Reshaping a minibinder for the ATP-binding protein OppF

A lysine on a loop of the target, paired with two acidic side chains of the binder at once, marked the site in this exercise. The target was OppF, an oligopeptide transport ATP-binding protein from Alphaproteobacteria, and the binder was a helical minibinder of 65 residues. All structures were modelled rather than measured, so read every effect on binding as a prediction.

Target sequence: MTDEVLLTARDIRRDFRVSAGFGRRMRTVSAVCGVSLDVKRGGVLGIVGESGCGKSTLAKIILGLDAPTGGEVLFQGRSLTEMDRKERARHIQPIFQDPYLSLNPRKRIDTIIGLPLRVAGMREGEIRQRVRDMMDLTGLPTRLAGAYPSQMSGGQRQRVAIARALISRPELVVCDEPTSALDVSIQAQILNLLQDLRRELGLTYVLISHNLAVVEHIATEVMVMNHGEVIEHRATEDLFAAPASAYTQMLLDSILTPEPDKGLPDISFTEA

Starting binder: MTDEELDDILEYAAIYYGVPPAALAEGPLEAYEQLKALFEKNGDKDFTPEQKEQLLERIEELRNQ

Modelled complex:
């Protein structure tokens, strides 16, 4: 086990000025309210909370897509502001939730996966070899290399998006609801793939999910957010066995007494 | 840069910024306006002035198709 820290967020704040819509008054909405965290190399930090808790805003800041109003993010001791986009993209890659929107429908799968390497100027022959290798790692049959996204299932499309994100061999992958648009049986397959790739490629994940069962399955540490603040940050086993906060206990109780599934299907590998 | 190279750069930037590639391929003006704004804000760090001009011109060409 390593305690090496790959990414540090220090007192991250993100404020937005929005119209209240009632009388033209401007209000400040604090989406992230002084969040600090470390992401350990080789680990999986799960970030959980209800919709609107600030987790997606925090993810964008960690990716360097949105500048914080205050605080800073350090990657391997360097501020993200000292790195241009090309440099950040070599180290940190996102995986977003919707496999149907993530892929250019007018391109073949092999072309889609190879995009980061083409932009980096790699030779076509090397790109083809790297794409073939990554298709093997992500479980995409070679026969699909010439297929278009419309010929593929949601799970296959997500495997393509994962392959594209990983082909440049980033050190950190930020996954924003990576399975929420998929059927429950496919969700488990994608989570298992992400775990296998973490072990095989030495990856580090930040995984954002509203589904605590997903986080219990894959995360090594869990950070619970509410109203832009960190409620608690614990090792996964400790959090699920004995949460420190009544808010976390309430979230865990929803797993144990689920309502009829309207978009949050039970995940068979987790029965609390 | 060729049109193909410009299109690859634009698509990769869109993916990284969270602008859906499918939306760009379907041609809604909102996706191109978002991408244009992002390049105007950030392009000086990543691109020479000539490259930035080529990318912005290519965005406008694609928007008008």
């Amino acid at each position: 086990m390593t305690d090496e820290v790959l990414l540090t967020a220090r007192d991250i704040r993100r404020d937005f000025r929005v119209s209240a819509g009632f009388g033209r008054r401007m209000r400040t909405v604090s989406a992230v309210c002084g969040v600090s965290l470390d992401v350990k190399r080789g680990g999986v930090l799960g970030i959980v909370g209800e919709s609107g808790c600030g987790k997606s805003t925090l993810a964008k800041i960690i990716l360097g897509l949105d500048a914080p109003t205050g605080g800073e993010v350090l990657f391997q001791g360097r501020s993200l502001t000292e790195m241009d986009r090309k440099e950040r993209a070599r180290h940190i890659q996102p995986i977003f939730q919707d496999p149907y929107l993530s892929l250019n429908p007018r391109k073949r799968i092999d072309t889609i996966i190879g995009l980061p390497l083409r932009v980096a100027g790699m030779r076509e022959g090397e790109i083809r070899q790297r794409v073939r290798d990554m298709m093997d790692l992500t479980g995409l049959p070679t026969r699909l290399a010439g297929a278009y996204p419309s010929q593929m299932s949601g799970g296959q499309r997500q495997r393509v998006a994962i392959a594209r994100a990983l082909i440049s061999r980033p050190e950190l992958v930020v996954c924003d609801e990576p399975t929420s648009a998929l059927d429950v049986s496919i969700q488990a397959q994608i989570l298992n793939l992400l775990q296998d790739l973490r072990r095989e490629l030495g990856l580090t994940y930040v995984l954002i999910s509203h589904n605590l069962a997903v986080v219990e399955h894959i995360a090594t540490e869990v950070m619970v957010m509410n109203h832009g603040e960190v409620i608690e940050h614990r090792a996964t086993e400790d959090l699920f066995a004995a949460p420190a906060s009544a808010y976390t206990q309430m979230l865990l109780d929803s797993i144990l007494t689920p309502e009829p599934d309207k978009g949050l299907p039970d995940i068979s590998f987790t029965e609390a | 840069m060729t049109d193909e190279e410009l299109d690859d750069i634009l698509e990769y930037a869109a993916i990284y910024y969270g602008v859906p590639p499918a939306a760009l391929a379907e041609g809604p003006l909102e996706a191109y306006e978002q991408l244009k704004a992002l390049f105007e804000k950030n392009g000086d760090k990543d691109f020479t002035p000539e490259q930035k001009e080529q990318l912005l011109e290519r965005i406008e060409e694609l928007r008008n198709q």

That lysine was Lys107, and its partners were Asp8 and Glu11 on the binder's first helix. Nearby, binder Tyr12 lay against target Leu115, Pro116 and Val119. The binder's second helix followed the target loop from Leu101 to Arg106, and its third reached target Arg85 through Asp46. Each step began from the running best, initially this design.

The first step put tyrosine in place of binder Ile15 and phenylalanine in place of Pro21. Predicted affinity was about the same, so neither was kept. Tyr15 added hydrogen bonds to target Gln93 and the Pro94 backbone, and Phe21 bonded backbone to backbone with target Leu101. Binder Tyr16 and Pro20 each lost a contact, however, which may have offset the gains.

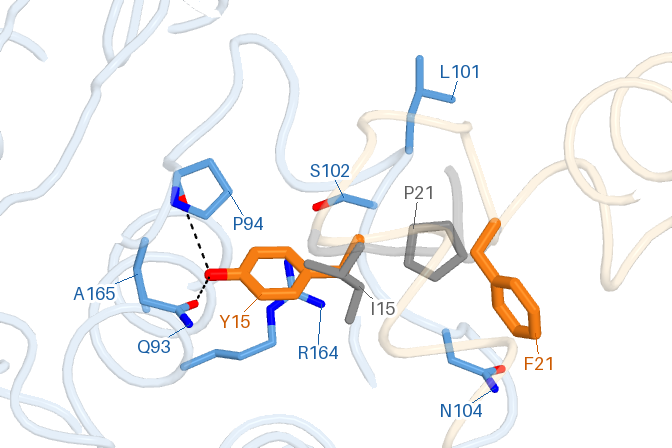
Tyrosine in place of Ile15 and phenylalanine in place of Pro21, with old side chains gray, new ones orange and target residues, including Gln93, Pro94 and Leu101, blue. The close-ups each come from a single predicted structure, whose polar contacts are dashed; only those that persist from model to model count as bonds in the text.

With tyrosine in place of binder Asp8 and glutamine in place of Glu11, computed binding went down sharply. The original acids had formed salt bridges with target Lys107, and Asp8 another with target Arg118. The variant could not be placed reliably, so the loss of charge pairing was a plausible cause rather than a visible one.

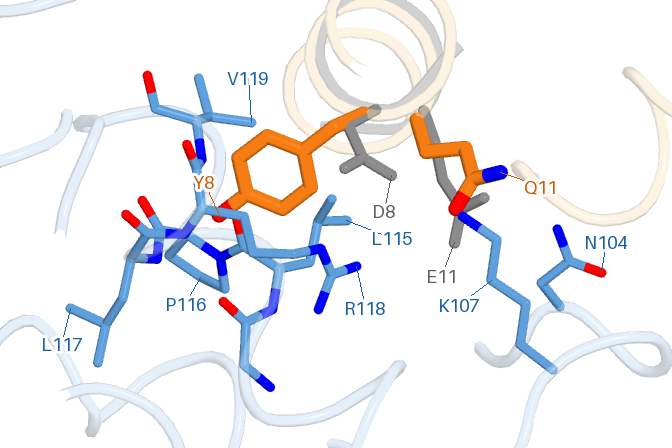
Tyrosine in place of Asp8 and glutamine in place of Glu11, overlaid on the earlier pose near target Lys107 and Arg118.

Step three tried aspartate in place of binder Glu11 and glutamine in place of Asp46, and was far inferior by the score. Asp11 still reached target Asn104 and Lys107 but, being one carbon shorter, no longer rested on Leu115. Gln46 gave up the packing and backbone hydrogen bond with target Arg85. Either loss could have been responsible.

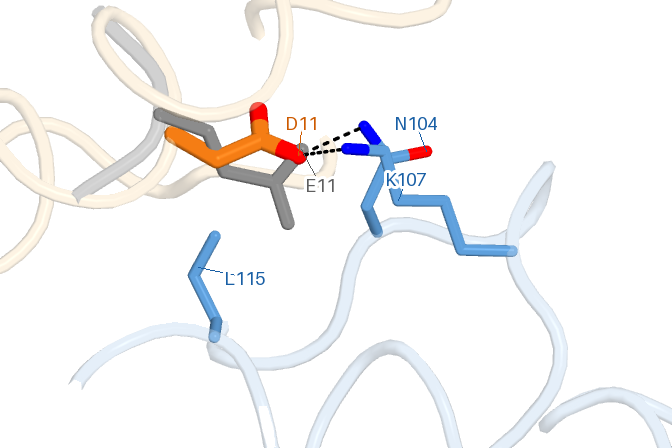
Aspartate in place of Glu11, beside target Asn104, Lys107 and Leu115.

Next came glutamate in place of binder Asp8 and arginine in place of Tyr16. Computed binding held roughly level, and the starting design remained the running best. Glu8 preserved both salt bridges, suggesting room for a longer acid. Arg16 retained contact with target Ala89 and the Ile92 backbone, though it lacked the tyrosine's packing against Leu65 and Pro94.

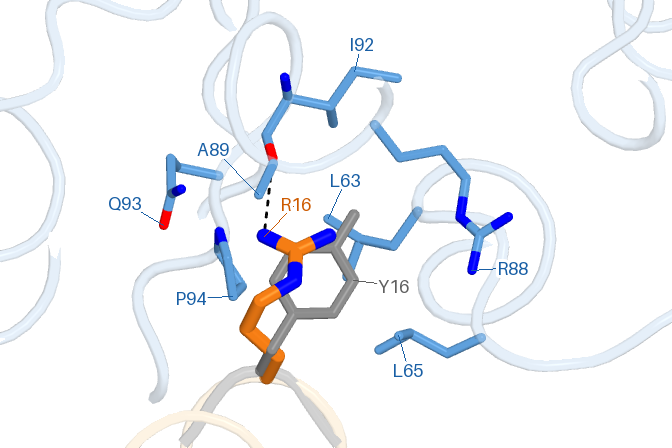
Arginine in place of Tyr16, among target Leu65, Ala89, Ile92 and Pro94.

A binder with tyrosine in place of Glu11, methionine in place of Tyr12 and glutamine in place of Tyr17 was much less likely to bind, by the model. No trustworthy arrangement of the complex emerged. The replacements had removed an acid facing target Lys107 and the rings lying against target Leu115 and Leu65, probably too much support to lose together.

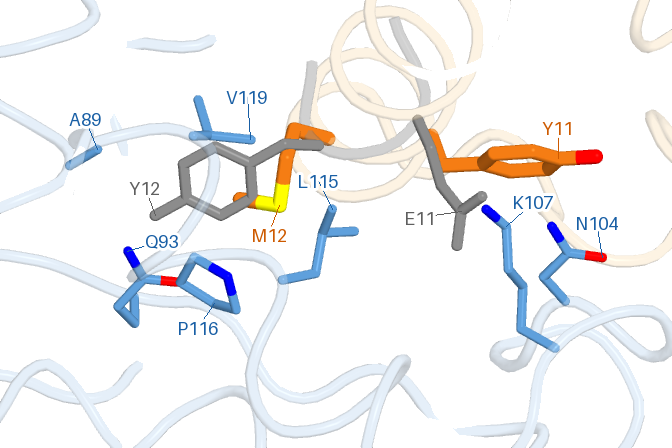
Methionine in place of Tyr12 and tyrosine in place of Glu11, with target Gln93, Lys107 and Leu115.

Step six introduced valine in place of binder Ile9, glutamine in place of Tyr16 and histidine in place of Asn42. Predicted affinity was higher, and all three were carried forward. Gln16 traded the tyrosine's hydrogen bonds to the target backbone for one to Gln93, and lay against target Arg85 and Ala89. Val9 and His42 only grazed the target, while binder Ile15, Ala25 and Lys45 gained packing on target Phe96, Arg106 and Asp84, respectively. The smaller amide may have let the binder settle better, but it was not tested alone.

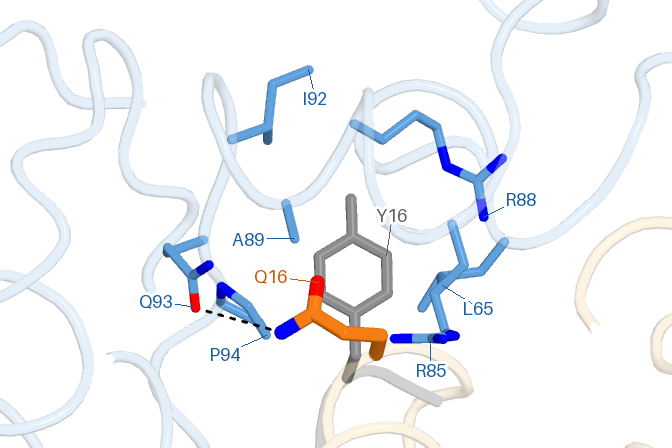
Glutamine in place of Tyr16, near target Arg85, Ala89 and Gln93.

Proline in place of binder Ile15, together with glutamate in place of Gln65, lowered predicted affinity. Pro15 kept contact with target Phe96 but not Arg164, and neighbouring Gln16 lost its hydrogen bond to target Gln93. Proline lacks the backbone hydrogen that a helix relies on, so local distortion seemed a likelier cause than the change at the binder's tail, which had hardly met the target.

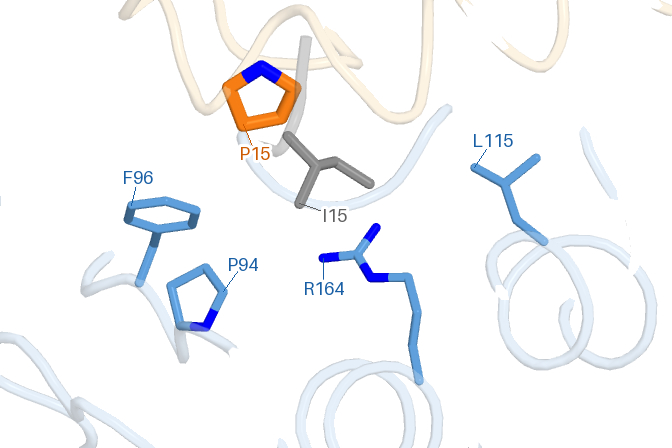
Proline in place of Ile15, with target Phe96 and Arg164.

The eighth step combined glutamate in place of binder Gln16, isoleucine in place of Lys45 and alanine in place of Asp46. Computed binding went down. Glu16 gained a salt bridge to target Arg85 but lost the bond to Gln93. The two nonpolar side chains could not reproduce the hydrogen bonds to the target backbone at Thr81, Met83 and Arg85, and the new charge pair apparently did not compensate.

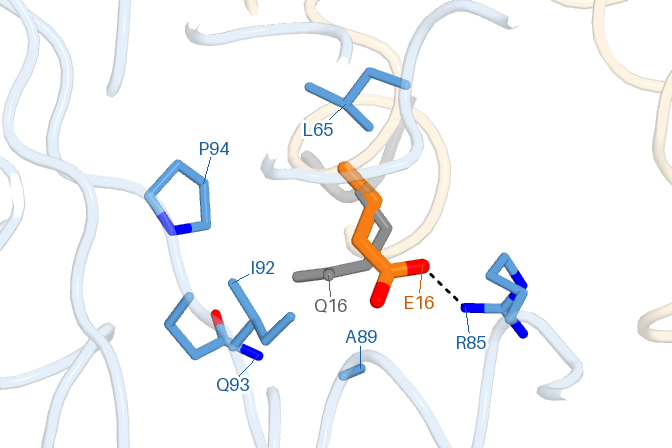
Glutamate in place of Gln16, near target Arg85 and Gln93.

Isoleucine in place of binder Glu11 and lysine in place of Asp46 gave a design far inferior by the score. Its position on the target was too uncertain to read contacts from. Chemically, it had removed a partner of target Lys107 and put a positive charge where the binder had met target Arg85, both likely to be unfavorable.

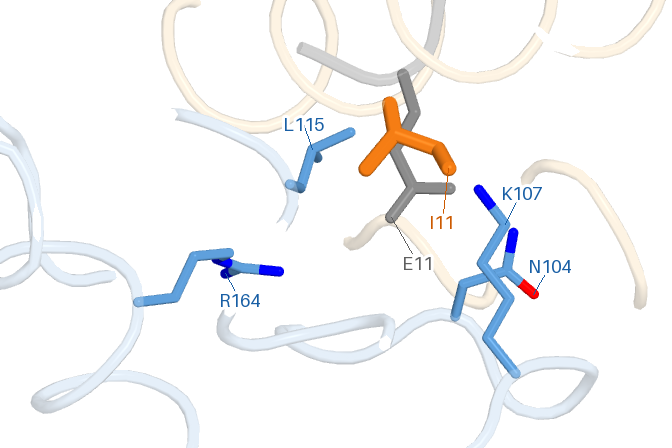
Isoleucine in place of Glu11, superimposed on the earlier pose beside target Asn104, Lys107 and Leu115.

Step ten used tyrosine in place of binder Pro20, leucine in place of Pro21 and alanine in place of Asp46. Predicted affinity was much lower. Tyr20 and Leu21 both contacted target Leu101, but Ala46 scarcely reached target Arg85, and binder Gln16 and Lys45 each lost a hydrogen bond. Removing the prolines may also have loosened the turn into the second helix.

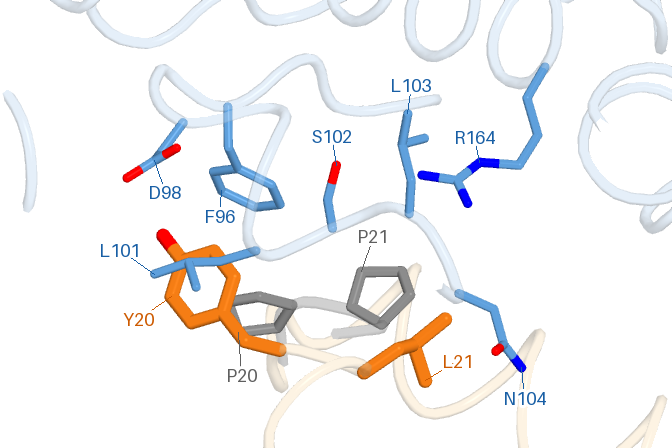
Leucine in place of Pro21 and tyrosine in place of Pro20, along target Leu101, Ser102 and Asn104.

With leucine in place of binder Ala23 and phenylalanine in place of Tyr32, computed binding went up, and this became the running best. Leu23 merely brushed target Leu101, and position 32 made no lasting target contact before or after. The contacts did not explain the gain.

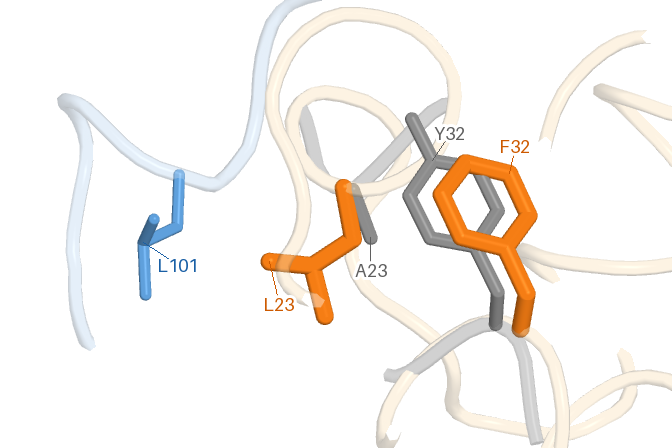
Leucine in place of Ala23 and phenylalanine in place of Tyr32, with target Leu101.

The twelfth step brought glutamate in place of binder Asp8, methionine in place of Tyr17 and leucine in place of His42. By the model, the result was far less likely to bind. Glu8 paired with target Arg118 but, unlike in step four, not with Lys107. Met17 lost the packing that Tyr17 by then made on target Arg85, and binder Lys45 lost its bond to target Met83. Since glutamate had been tolerated earlier, its companions or its changed setting probably mattered.

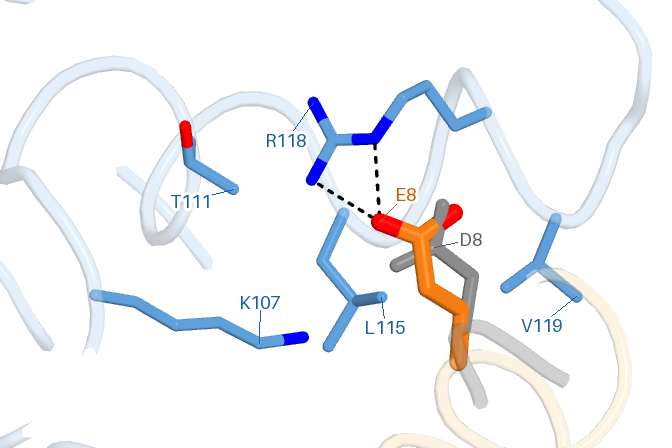
Glutamate in place of Asp8, near target Lys107, Leu115 and Arg118.

Alanine in place of binder Val9, asparagine in place of Tyr17 and alanine in place of Phe47 sent computed binding steeply down. Both aromatic rings had rested against target Arg85, whose long side chain offers a packing surface as well as a charge. The smaller residues largely abandoned it, and binder Lys45 lost its hydrogen bonds to the target backbone, suggesting that this whole edge had loosened.

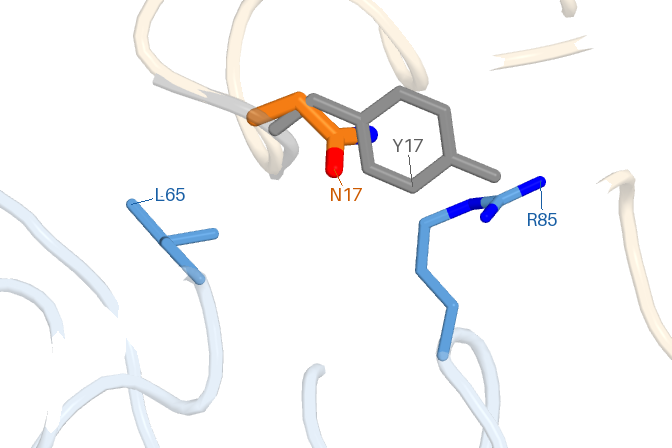
Asparagine in place of Tyr17, with target Leu65 and Arg85.

Step fourteen set phenylalanine in place of binder Ile15, aspartate in place of Ala22 and arginine in place of Lys45. It was markedly inferior by the score. Phe15 found new packing on target Pro94 and Ala165, but Asp22 lost the backbone pairing with target Leu101. Arg45 lost the lysine's hydrogen bonds while staying near the like charge of target Arg88. As a ring at position 15 had been tolerated in step one, these losses seemed the likelier explanation.

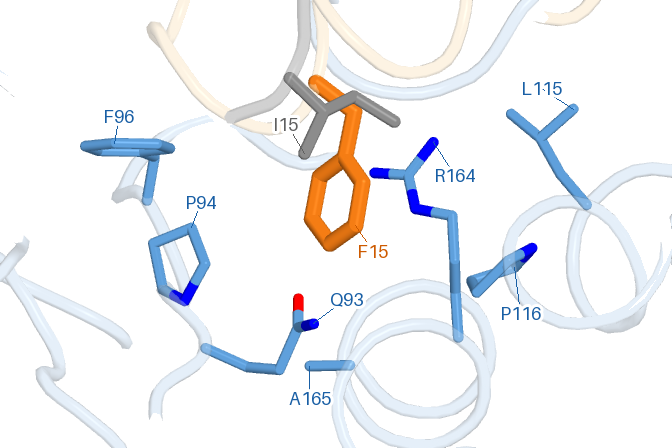
Phenylalanine in place of Ile15, among target Pro94, Phe96, Arg164 and Ala165.

For serine in place of binder Glu11, tyrosine in place of Asp46 and aspartate in place of Phe47, predicted affinity was far lower. Ser11 still hydrogen-bonded to target Asn104 but offered neither a charge for Lys107 nor packing for Leu115, and binder Asp8 lost its bridge to target Arg118. Tyr46 dropped the backbone bond to target Arg85. A new salt bridge from Asp47 to that arginine was evidently not enough.

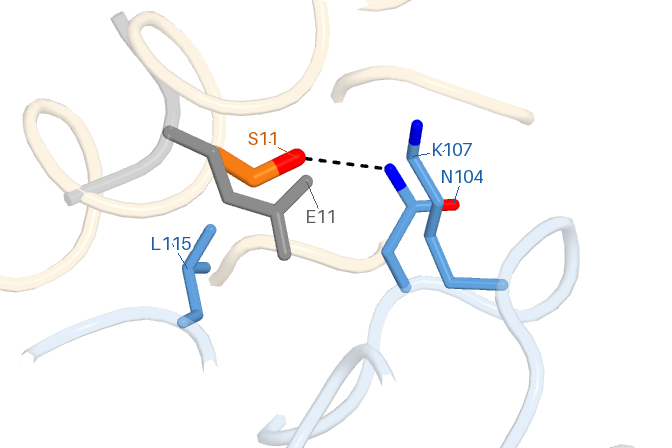
Serine in place of Glu11, beside target Asn104, Lys107 and Leu115.

Phenylalanine in place of both Glu11 and Tyr17 of the binder came next, with aspartate in place of Glu26. Computed binding went down a long way. Phe11 kept only packing on target Asn104, and neither it nor Asp8 paired with target Lys107. Phe17 stayed against target Arg85, while binder Asp26 and Asp46 gained bridges to target Arg106 and Arg85. Salt bridges elsewhere thus seemed a poor substitute for those at the lysine.

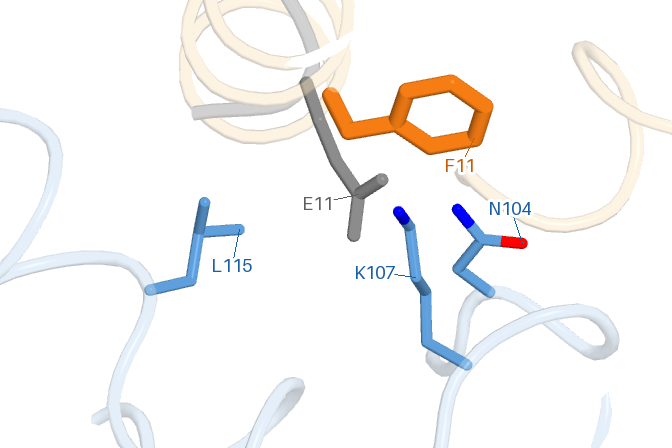
Phenylalanine in place of Glu11, with target Asn104, Lys107 and Leu115.

Step seventeen put serine in place of binder Pro28, aspartate in place of Glu33 and leucine in place of Gln51. The design was superior by the score and was kept. None of these positions touched the target steadily, so the effect was presumably indirect. Binder Pro21 and Leu23 gained packing on target Asn104 and Leu101, but some first-helix packing disappeared and binder Lys41 approached the like charge of target Arg14, leaving no clear explanation.

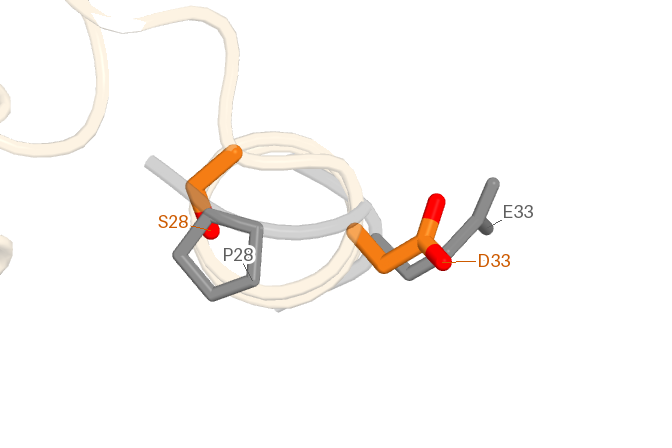
Serine in place of Pro28 and aspartate in place of Glu33, with no target residue near enough to draw.

That design was the best overall, with predicted affinity far higher than at the start. It carried Val9, Gln16 and His42 from step six, Leu23 and Phe32 from step eleven, and Ser28, Asp33 and Leu51 from step seventeen.

Final binder: MTDEELDDVLEYAAIQYGVPPALLAEGSLEAFDQLKALFEKHGDKDFTPELKEQLLERIEELRNQ

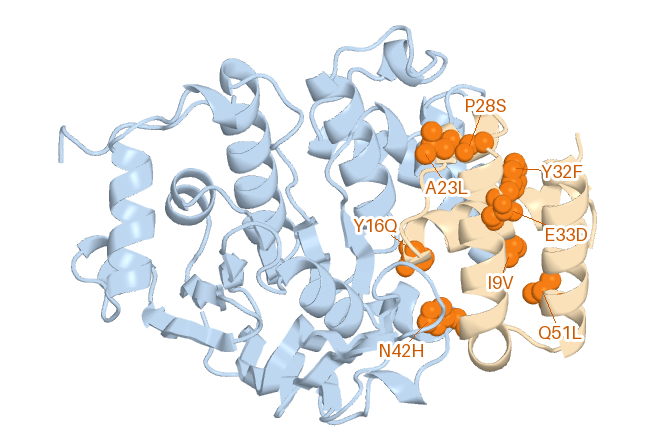
The whole final complex, with the target pale blue, the binder pale orange and side chains that differ from the start as orange spheres.

Because replacements always came in groups, the lessons for single positions remained inferences. The predictions most consistently favored glutamate at binder position 11, with the charge and length to engage target Lys107, Asn104 and Leu115 together, supported by an acid at position 8 bridging target Lys107 and Arg118. The favored designs kept Tyr12 on the target's hydrophobic patch of Leu115, Pro116 and Val119, isoleucine at position 15, and Ala22 paired with the backbone of target Leu101. At position 16 they had a neutral glutamine bonded to target Gln93.

Around target Arg85, the predictions favored binder Lys45 and Asp46 for hydrogen bonds to the target backbone, along with aromatic rings at positions 17 and 47. They disfavored neutralizing the acids at 8, 11 and 46, shortening Glu11, putting proline inside the first helix, and trading established contacts for a new salt bridge. Every predicted gain left those anchors in place, and most of the retained replacements lay at the rim of the interface or away from it.